Q: The target is a cyclase from Rhodospirillales, possibly just one domain, and the binder is a nanobody.

Target: MWTGDEADRPPLDIDARWIRVTEVRSPFVLFEFTIGDPDLTVELIMPYPAFEEFRRVQHAIVDISPEAAAPLRALAARTPAAVAM

Starting nanobody: QVQLVETGGGLVQPGGSLRLSCTASGFTYTYPVLTWYRQAPGKQRELVAVISLGQGTTNYTDSVRGRFTISRDNTKNMVYLQMNSLKPEDTAVYYCNVQGDDSWGQGTQVTVSS

Here is the predicted structure of the unmutated complex.
């Protein structure tokens, strides 16, 4: 998905959203947020409840770096997120 | 609810500059990312530039990188798009939007013509 050469790929979905969780610094989640174009990525930092609400509102596809997976799971276990209904 | 007002558009010659402004008001901060889009007649809306409102990090589509600069005034709810070296291909209505909100302003027309 994240490539430096975009010459041959099809047009992207302008409405697609991606999140890549890169680090957890409890109670904060650090992640990259990508909007449509893989080159349109910005970095964000939020407390876990805000991260979960943001993820849900964006309908984002989430990828979690190997280093962040266990810390994020631990943070989620002790920090209930808002109910996703 | 977020209310968005775009200003600063106009008619400019190729090679010219304009600065667009976006004022966002209403409920905050479930919306930490602001994006400029543009839509030319007969084309789909396309992404232009993005800024994180907390960290201030920015990014741009390839077609405007090096020519456009998105920035924020931290003392006001204002975001700017400085557009330099304008080309006829930049002609469009420009919109700002906070990611996660589905309401849109009326936009501001930018016309680059000799």
């Amino acid at each position: 998905m994240w490539t430096g050469d975009e010459a041959d790929r099809p047009p992207l979905d302008i409405d697609a959203r991606w999140i890549r969780v890169t680090e957890v610094r409890s109670p904060f989640v650090l992640f990259e947020f990508t909007i449509g174009d893989p080159d349109l990525t910005v970095e964000l930092i939020m407390p876990y409840p805000a991260f979960e609400e943001f993820r849900r509102v964006q309908h984002a596809i989430v990828d979690i770096s190997p280093e962040a997976a266990a810390p994020l799971r631990a943070l989620a276990a002790r920090t209930p997120a808002a109910v996703a209904m | 609810q977020v209310q968005l007002v775009e200003t600063g558009g106009g008619l400019v010659q190729p090679g010219g500059s304009l600065r667009l402004s976006c004022t966002a008001s209403g409920f905050t901060y479930t919306y930490p990312v602001l994006t400029w889009y543009r839509q030319a007649p007969g084309k789909q809306r396309e992404l232009v530039a993005v800024i994180s409102l907390g960290q201030g990090t920015t990014n741009y589509t390839d077609s405007v990188r090096g020519r456009f600069t998105i920035s924020r005034d931290n003392t006001k709810n204002m975001v700017y798009l400085q557009m330099n070296s304008l080309k006829p291909e930049d002609t469009a209505v420009y919109y700002c939007n906070v990611q996660g909100d589905d309401s849109w302003g009326q936009g501001t027309q930018v016309t680059v013509s000799s």

Where is the site?

A: It spans largely hydrophobic strands, neighbouring loops and a helix. All structures and binding effects here are predicted, not measured. Numbering is sequential along each chain, with no antibody scheme.

Q: What does asparagine in place of the nanobody's Gln99, in CDR3, do?

A: Gln99 hydrogen-bonds to target Arg17, touches Phe33 and Ile35, and bonds through its backbone to Gln58. Computed binding goes up, making this mutant the parent. Asn99 meets target Val57 and hydrogen-bonds to Gln58, so the shorter amide may suit the helix better.

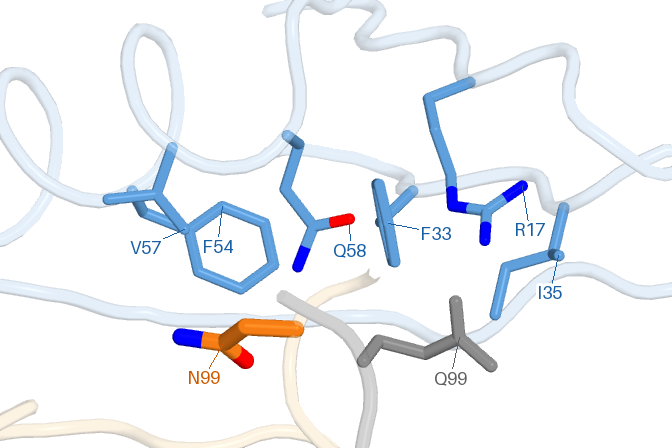
Asparagine in place of Gln99 near target Val57 and Gln58, with the old side chain gray, the new orange and the target blue. Dashes in these pictures mark polar contacts in a single prediction; a bond that most other predictions lack is treated as absent in the text.

Q: And asparagine in place of Tyr29, with tyrosine in place of Gln55?

A: Tyr29, in CDR1, touches target Val57; Gln55, in CDR2, touches Leu44 and bonds to Ile45's backbone. The modelled interaction gets far weaker. The nanobody sits differently, with Tyr55 at target Glu32 and Glu43 and Asn29 lacking a steady partner. Either lost anchor could be responsible.

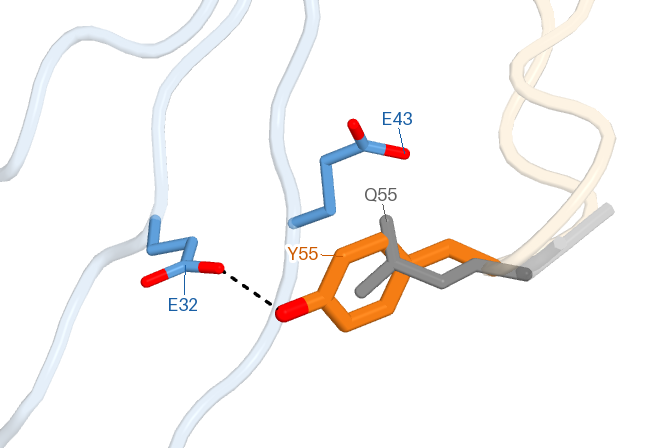
Tyrosine in place of Gln55 near target Glu32 and Glu43, with the parent overlaid on the new pose.

Q: What about tryptophan in place of Tyr29 and histidine in place of Thr30?

A: Tyr29 rests on target Val57, while Thr30 grazes Glu53. This mutant is far inferior by the score. No reliable pose emerges; perhaps the larger rings crowd the helix.

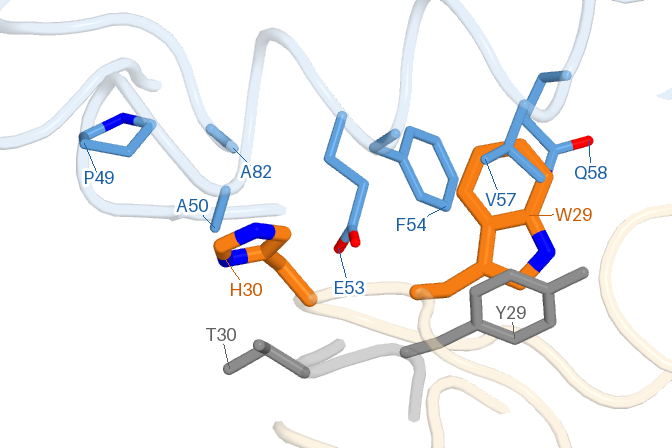
Trp29 and His30 overlaid on the parent's pose, near target Glu53 and Val57.

Q: Serine in place of Tyr31, with tyrosine in place of Val33?

A: In CDR1, Tyr31 touches target Met46, Pro47 and Ala50, and Val33 touches Phe33 and Phe54. Computed binding goes down sharply. The nanobody cannot be placed confidently, possibly because one hydrophobic contact is emptied and another overfilled.

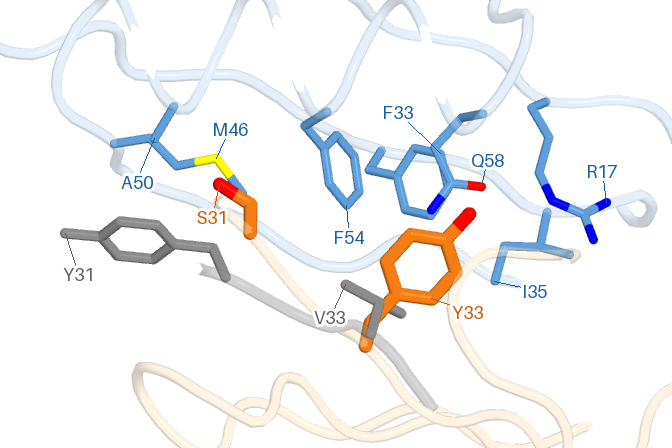
Ser31 and Tyr33 overlaid on the parent's pose, near target Phe33, Met46 and Phe54.

Q: How about alanine in place of both Ser52 and Thr57?

A: Both CDR2 residues brush target Leu44, and Thr57 also skims Val42 and Glu43. The pair is predicted to improve binding and is carried forward. Ala57 settles against target Val42, suggesting a better nonpolar fit, though neither mutation can be credited alone.

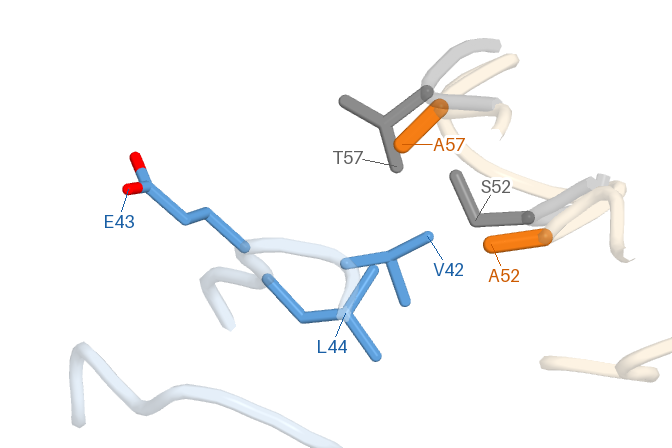
Alanines in place of Ser52 and Thr57, near target Val42, Glu43 and Leu44.

Q: Glycine in place of Ala57, with leucine in place of Asn99?

A: Ala57 touches target Val42; Asn99 contacts Val57 and Gln58. The modelled interaction gets much weaker. Gly57 hardly reaches target Val42, and Leu99 turns to Phe33 and Ile35, keeping a backbone bond to Gln58. Losing the methyl group, the amide or both may explain it.

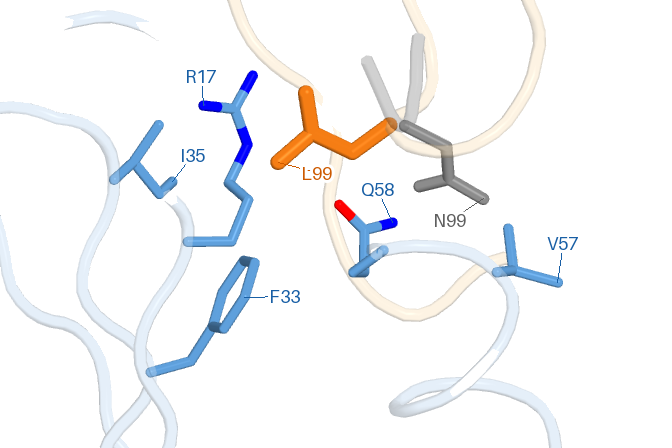
Leucine in place of Asn99, near target Phe33, Ile35 and Gln58.

Q: What does aspartate in place of Tyr31 do?

A: Tyr31 lies against target Met46 and Ala50. The mutation is predicted to impair binding greatly. The pose changes and Asp31 has no stable contact, probably because a short, charged side chain suits this nonpolar patch poorly.

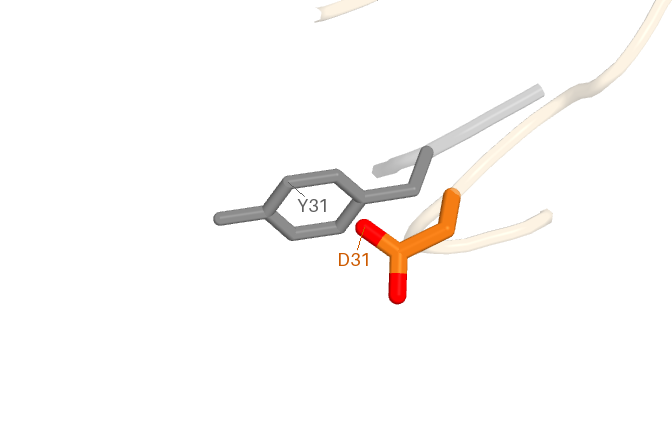
Aspartate in place of Tyr31, with the parent overlaid on the new pose.

Q: And glutamine back in place of Asn99?

A: Asn99 sits against target Val57 and Gln58. Computed binding goes down. Gln99 regains target Arg17, Phe33 and Ile35 but leaves Val57, again suggesting that fitting the helix matters more here.

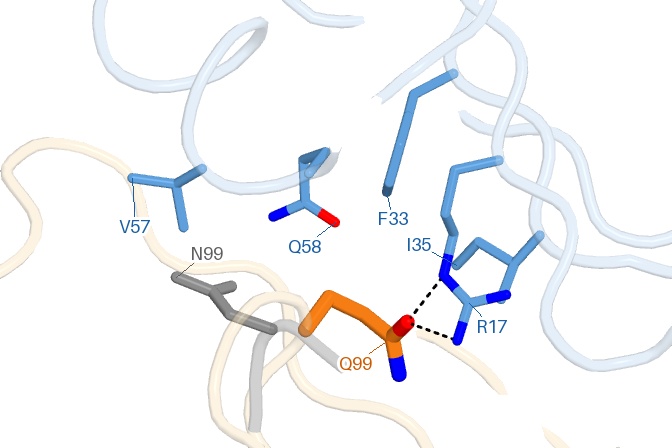
Glutamine in place of Asn99, near target Arg17, Phe33 and Ile35.

Q: Phenylalanine in place of Tyr31, with tyrosine in place of Asn99?

A: Tyr31 touches target Met46 and Ala50; Asn99 hydrogen-bonds to Gln58. By the score, this mutant is far inferior. Phe31 keeps those contacts, while Tyr99 spreads over target Arg17, Val57, Gln58 and His59 without the hydrogen bond. That loss, or the added bulk, may contribute.

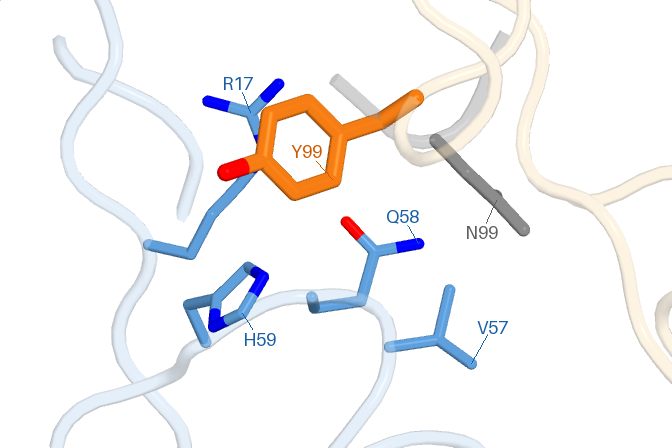
Tyrosine in place of Asn99, near target Arg17, Val57, Gln58 and His59.

Q: What about leucine in place of Val33?

A: Val33 nestles against target Phe33 and Phe54. Computed binding goes down steeply, and no dependable pose remains. Leucine is also hydrophobic, so its extra length or different branching is the likely problem.

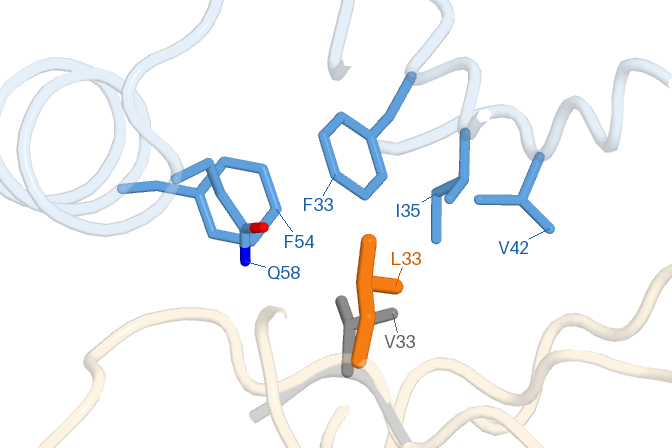
Leu33 overlaid on the parent's pose, near target Phe33 and Phe54.

Q: Isoleucine in place of Ala52, with alanine in place of Thr58?

A: Ala52 only grazes target Leu44, as Thr58 does Val42. The modelled interaction gets stronger, and this becomes the parent. Ile52 reaches target Phe33, Val42 and Leu44, while Ala58 stays peripheral. Filling that hydrophobic space plausibly helps, although the two mutations' effects are not separated.

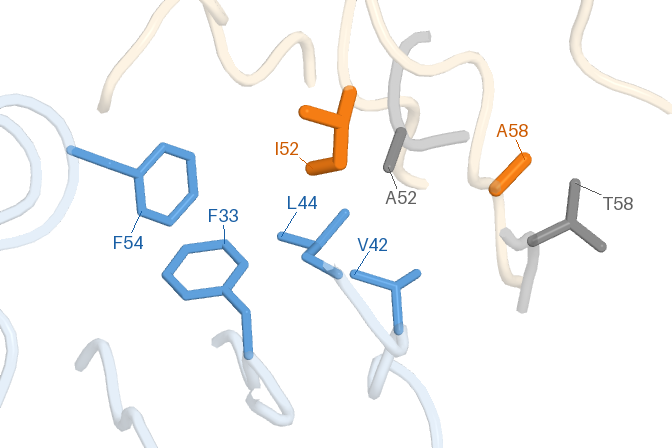
Ile52 and Ala58 replacing alanine and threonine, near target Phe33, Val42 and Leu44.

Q: How does histidine in place of Val50 fare?

A: Val50, in CDR2, contacts target Ile35 and Leu40. The mutation is predicted to impair binding severely. His50 keeps target Ile35 but trades Leu40 for Val42, and backbone bonds to target Glu53 and Asp39 disappear elsewhere. A larger, polar ring probably disturbs the fit.

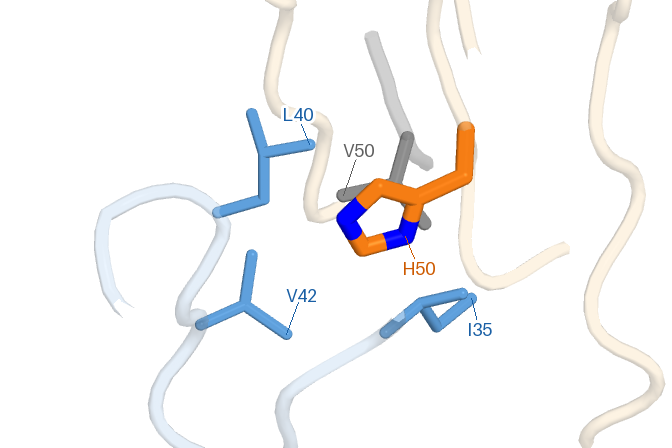
Histidine in place of Val50, near target Ile35, Leu40 and Val42.

Q: Serine in place of Ile52, with glutamate in place of Gly54?

A: Ile52 touches target Phe33, Val42 and Leu44; Gly54 has no steady partner. This mutant is inferior by the score. Ser52 merely brushes target Leu44 and Glu54 finds no lasting contact, which points toward lost hydrophobic packing.

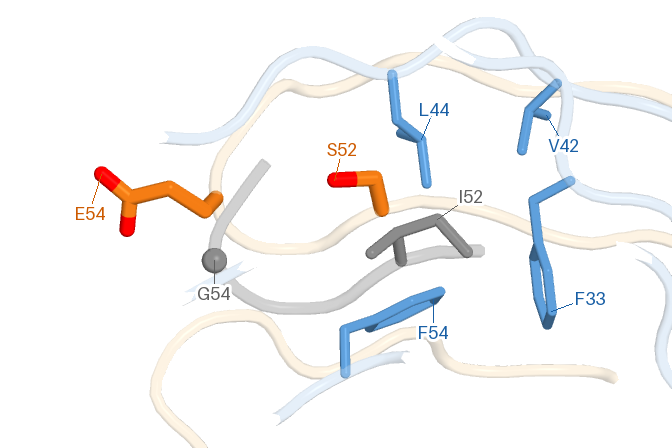
Ser52 and Glu54 replacing isoleucine and glycine, with target Phe33, Val42 and Leu44.

Q: Glutamate in place of Val33, with isoleucine in place of Asn99?

A: Val33 contacts target Phe33, Phe54 and Gln58; Asn99 touches Val57 and bonds to Gln58. The modelled interaction gets far weaker, with no trustworthy pose. Burying a charge beside aromatic rings could be costly, as could removing the amide.

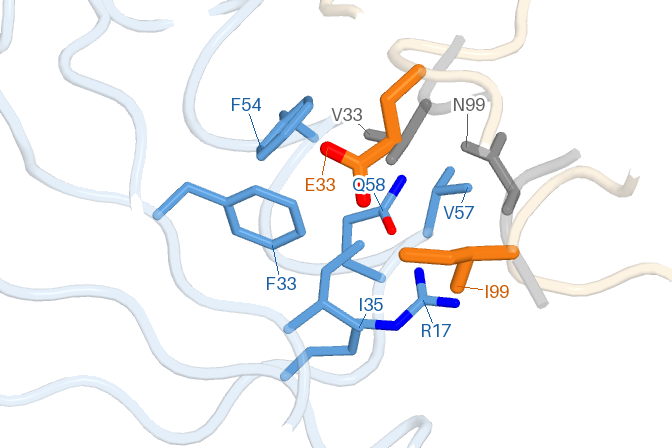
Glu33 and Ile99 overlaid on the parent's pose, near target Phe33, Phe54 and Gln58.

Q: Alanine in place of Tyr31, with threonine in place of Gly100?

A: Tyr31 covers target Met46, Ala50 and Phe54; Gly100, in CDR3, skims Arg17. Computed binding goes down. Ala31 retains only target Phe54, and a new hydrogen bond from Thr100 to target Arg17 apparently fails to compensate.

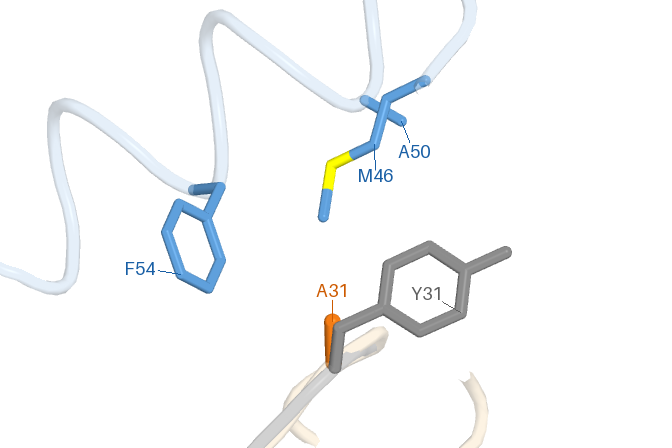
Alanine in place of Tyr31, near target Met46, Ala50 and Phe54.

Q: Phenylalanine in place of Tyr31, with glycine in place of Thr35?

A: Tyr31 covers that same patch, and Thr35, in CDR1, lightly touches target Ile35. The pair is predicted to impair binding. Phe31 keeps the ring's contacts, but Gly35 has no steady partner, and the nanobody's Leu47 and Val50 lose some packing. Glycine may loosen that surface, though the missing tyrosine hydroxyl could also matter.

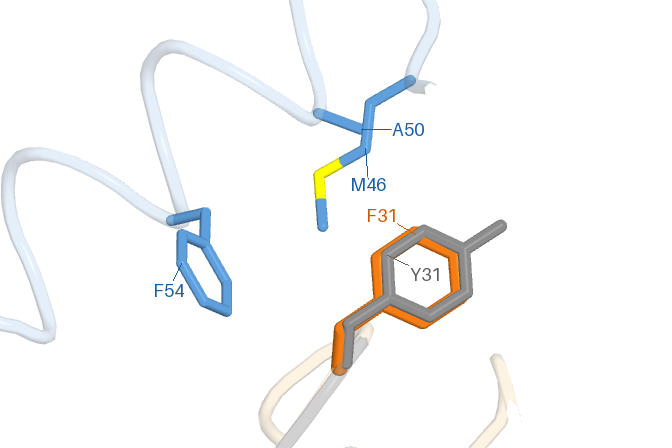
Phenylalanine in place of Tyr31, near target Met46, Ala50 and Phe54.

Q: Proline in place of Ala58, with threonine in place of Asn59?

A: In CDR2, Ala58 grazes target Val42, and Asn59 hydrogen-bonds to the backbone of target Asp39 and Thr41. Computed binding goes down greatly, leaving the pose uncertain. Proline may distort the chain, and threonine may be unable to make those bonds.

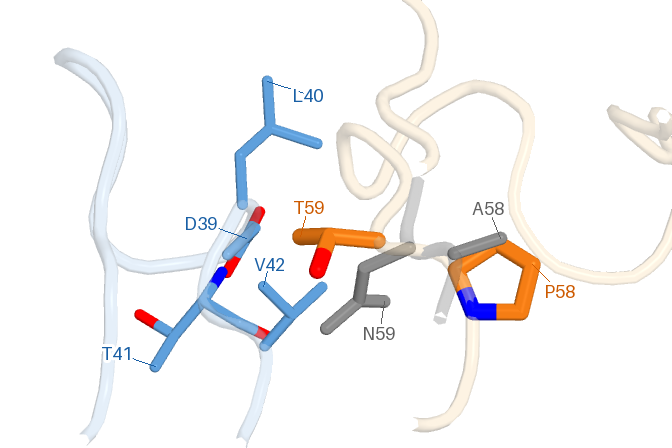
Pro58 and Thr59 overlaid on the parent's pose, near target Asp39, Thr41 and Val42.

Q: Which design is best overall?

A: The one carrying Ile52, Ala57, Ala58 and Asn99. It is far superior to the start by the score, and its interface is confidently predicted.

Final nanobody: QVQLVETGGGLVQPGGSLRLSCTASGFTYTYPVLTWYRQAPGKQRELVAVIILGQGAANYTDSVRGRFTISRDNTKNMVYLQMNSLKPEDTAVYYCNVNGDDSWGQGTQVTVSS

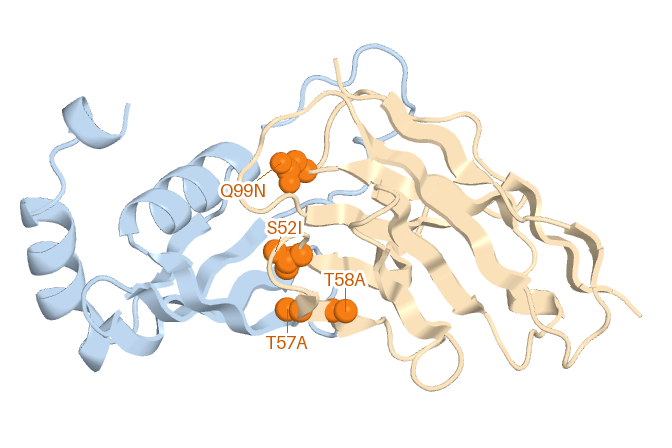
The final complex, with the target pale blue, the nanobody pale orange and side chains that differ from the start as orange spheres.

Q: So what does this target want from a binder?

A: The predictions favor closely fitted hydrophobic side chains: Val33 against target Phe33 and Phe54, Val50 against target Ile35 and Leu40, and Ile52 and Ala57 around target Val42. They also favor an aromatic ring, as in Tyr31, over target Met46 and Ala50.

Around this core, the nanobody's amides supply hydrogen bonds: Asn99 to target Gln58, and Gln55 and Asn59 to the target's backbone. Framework residues Tyr37, Arg45 and Leu47 meet target Ile14, though no mutant tests them.

The predictions argue against extra bulk at nanobody positions 33, 50 and 99, negative charge at 31 or 33, and small side chains at 31 or 52, with some of that evidence coming only from paired mutations.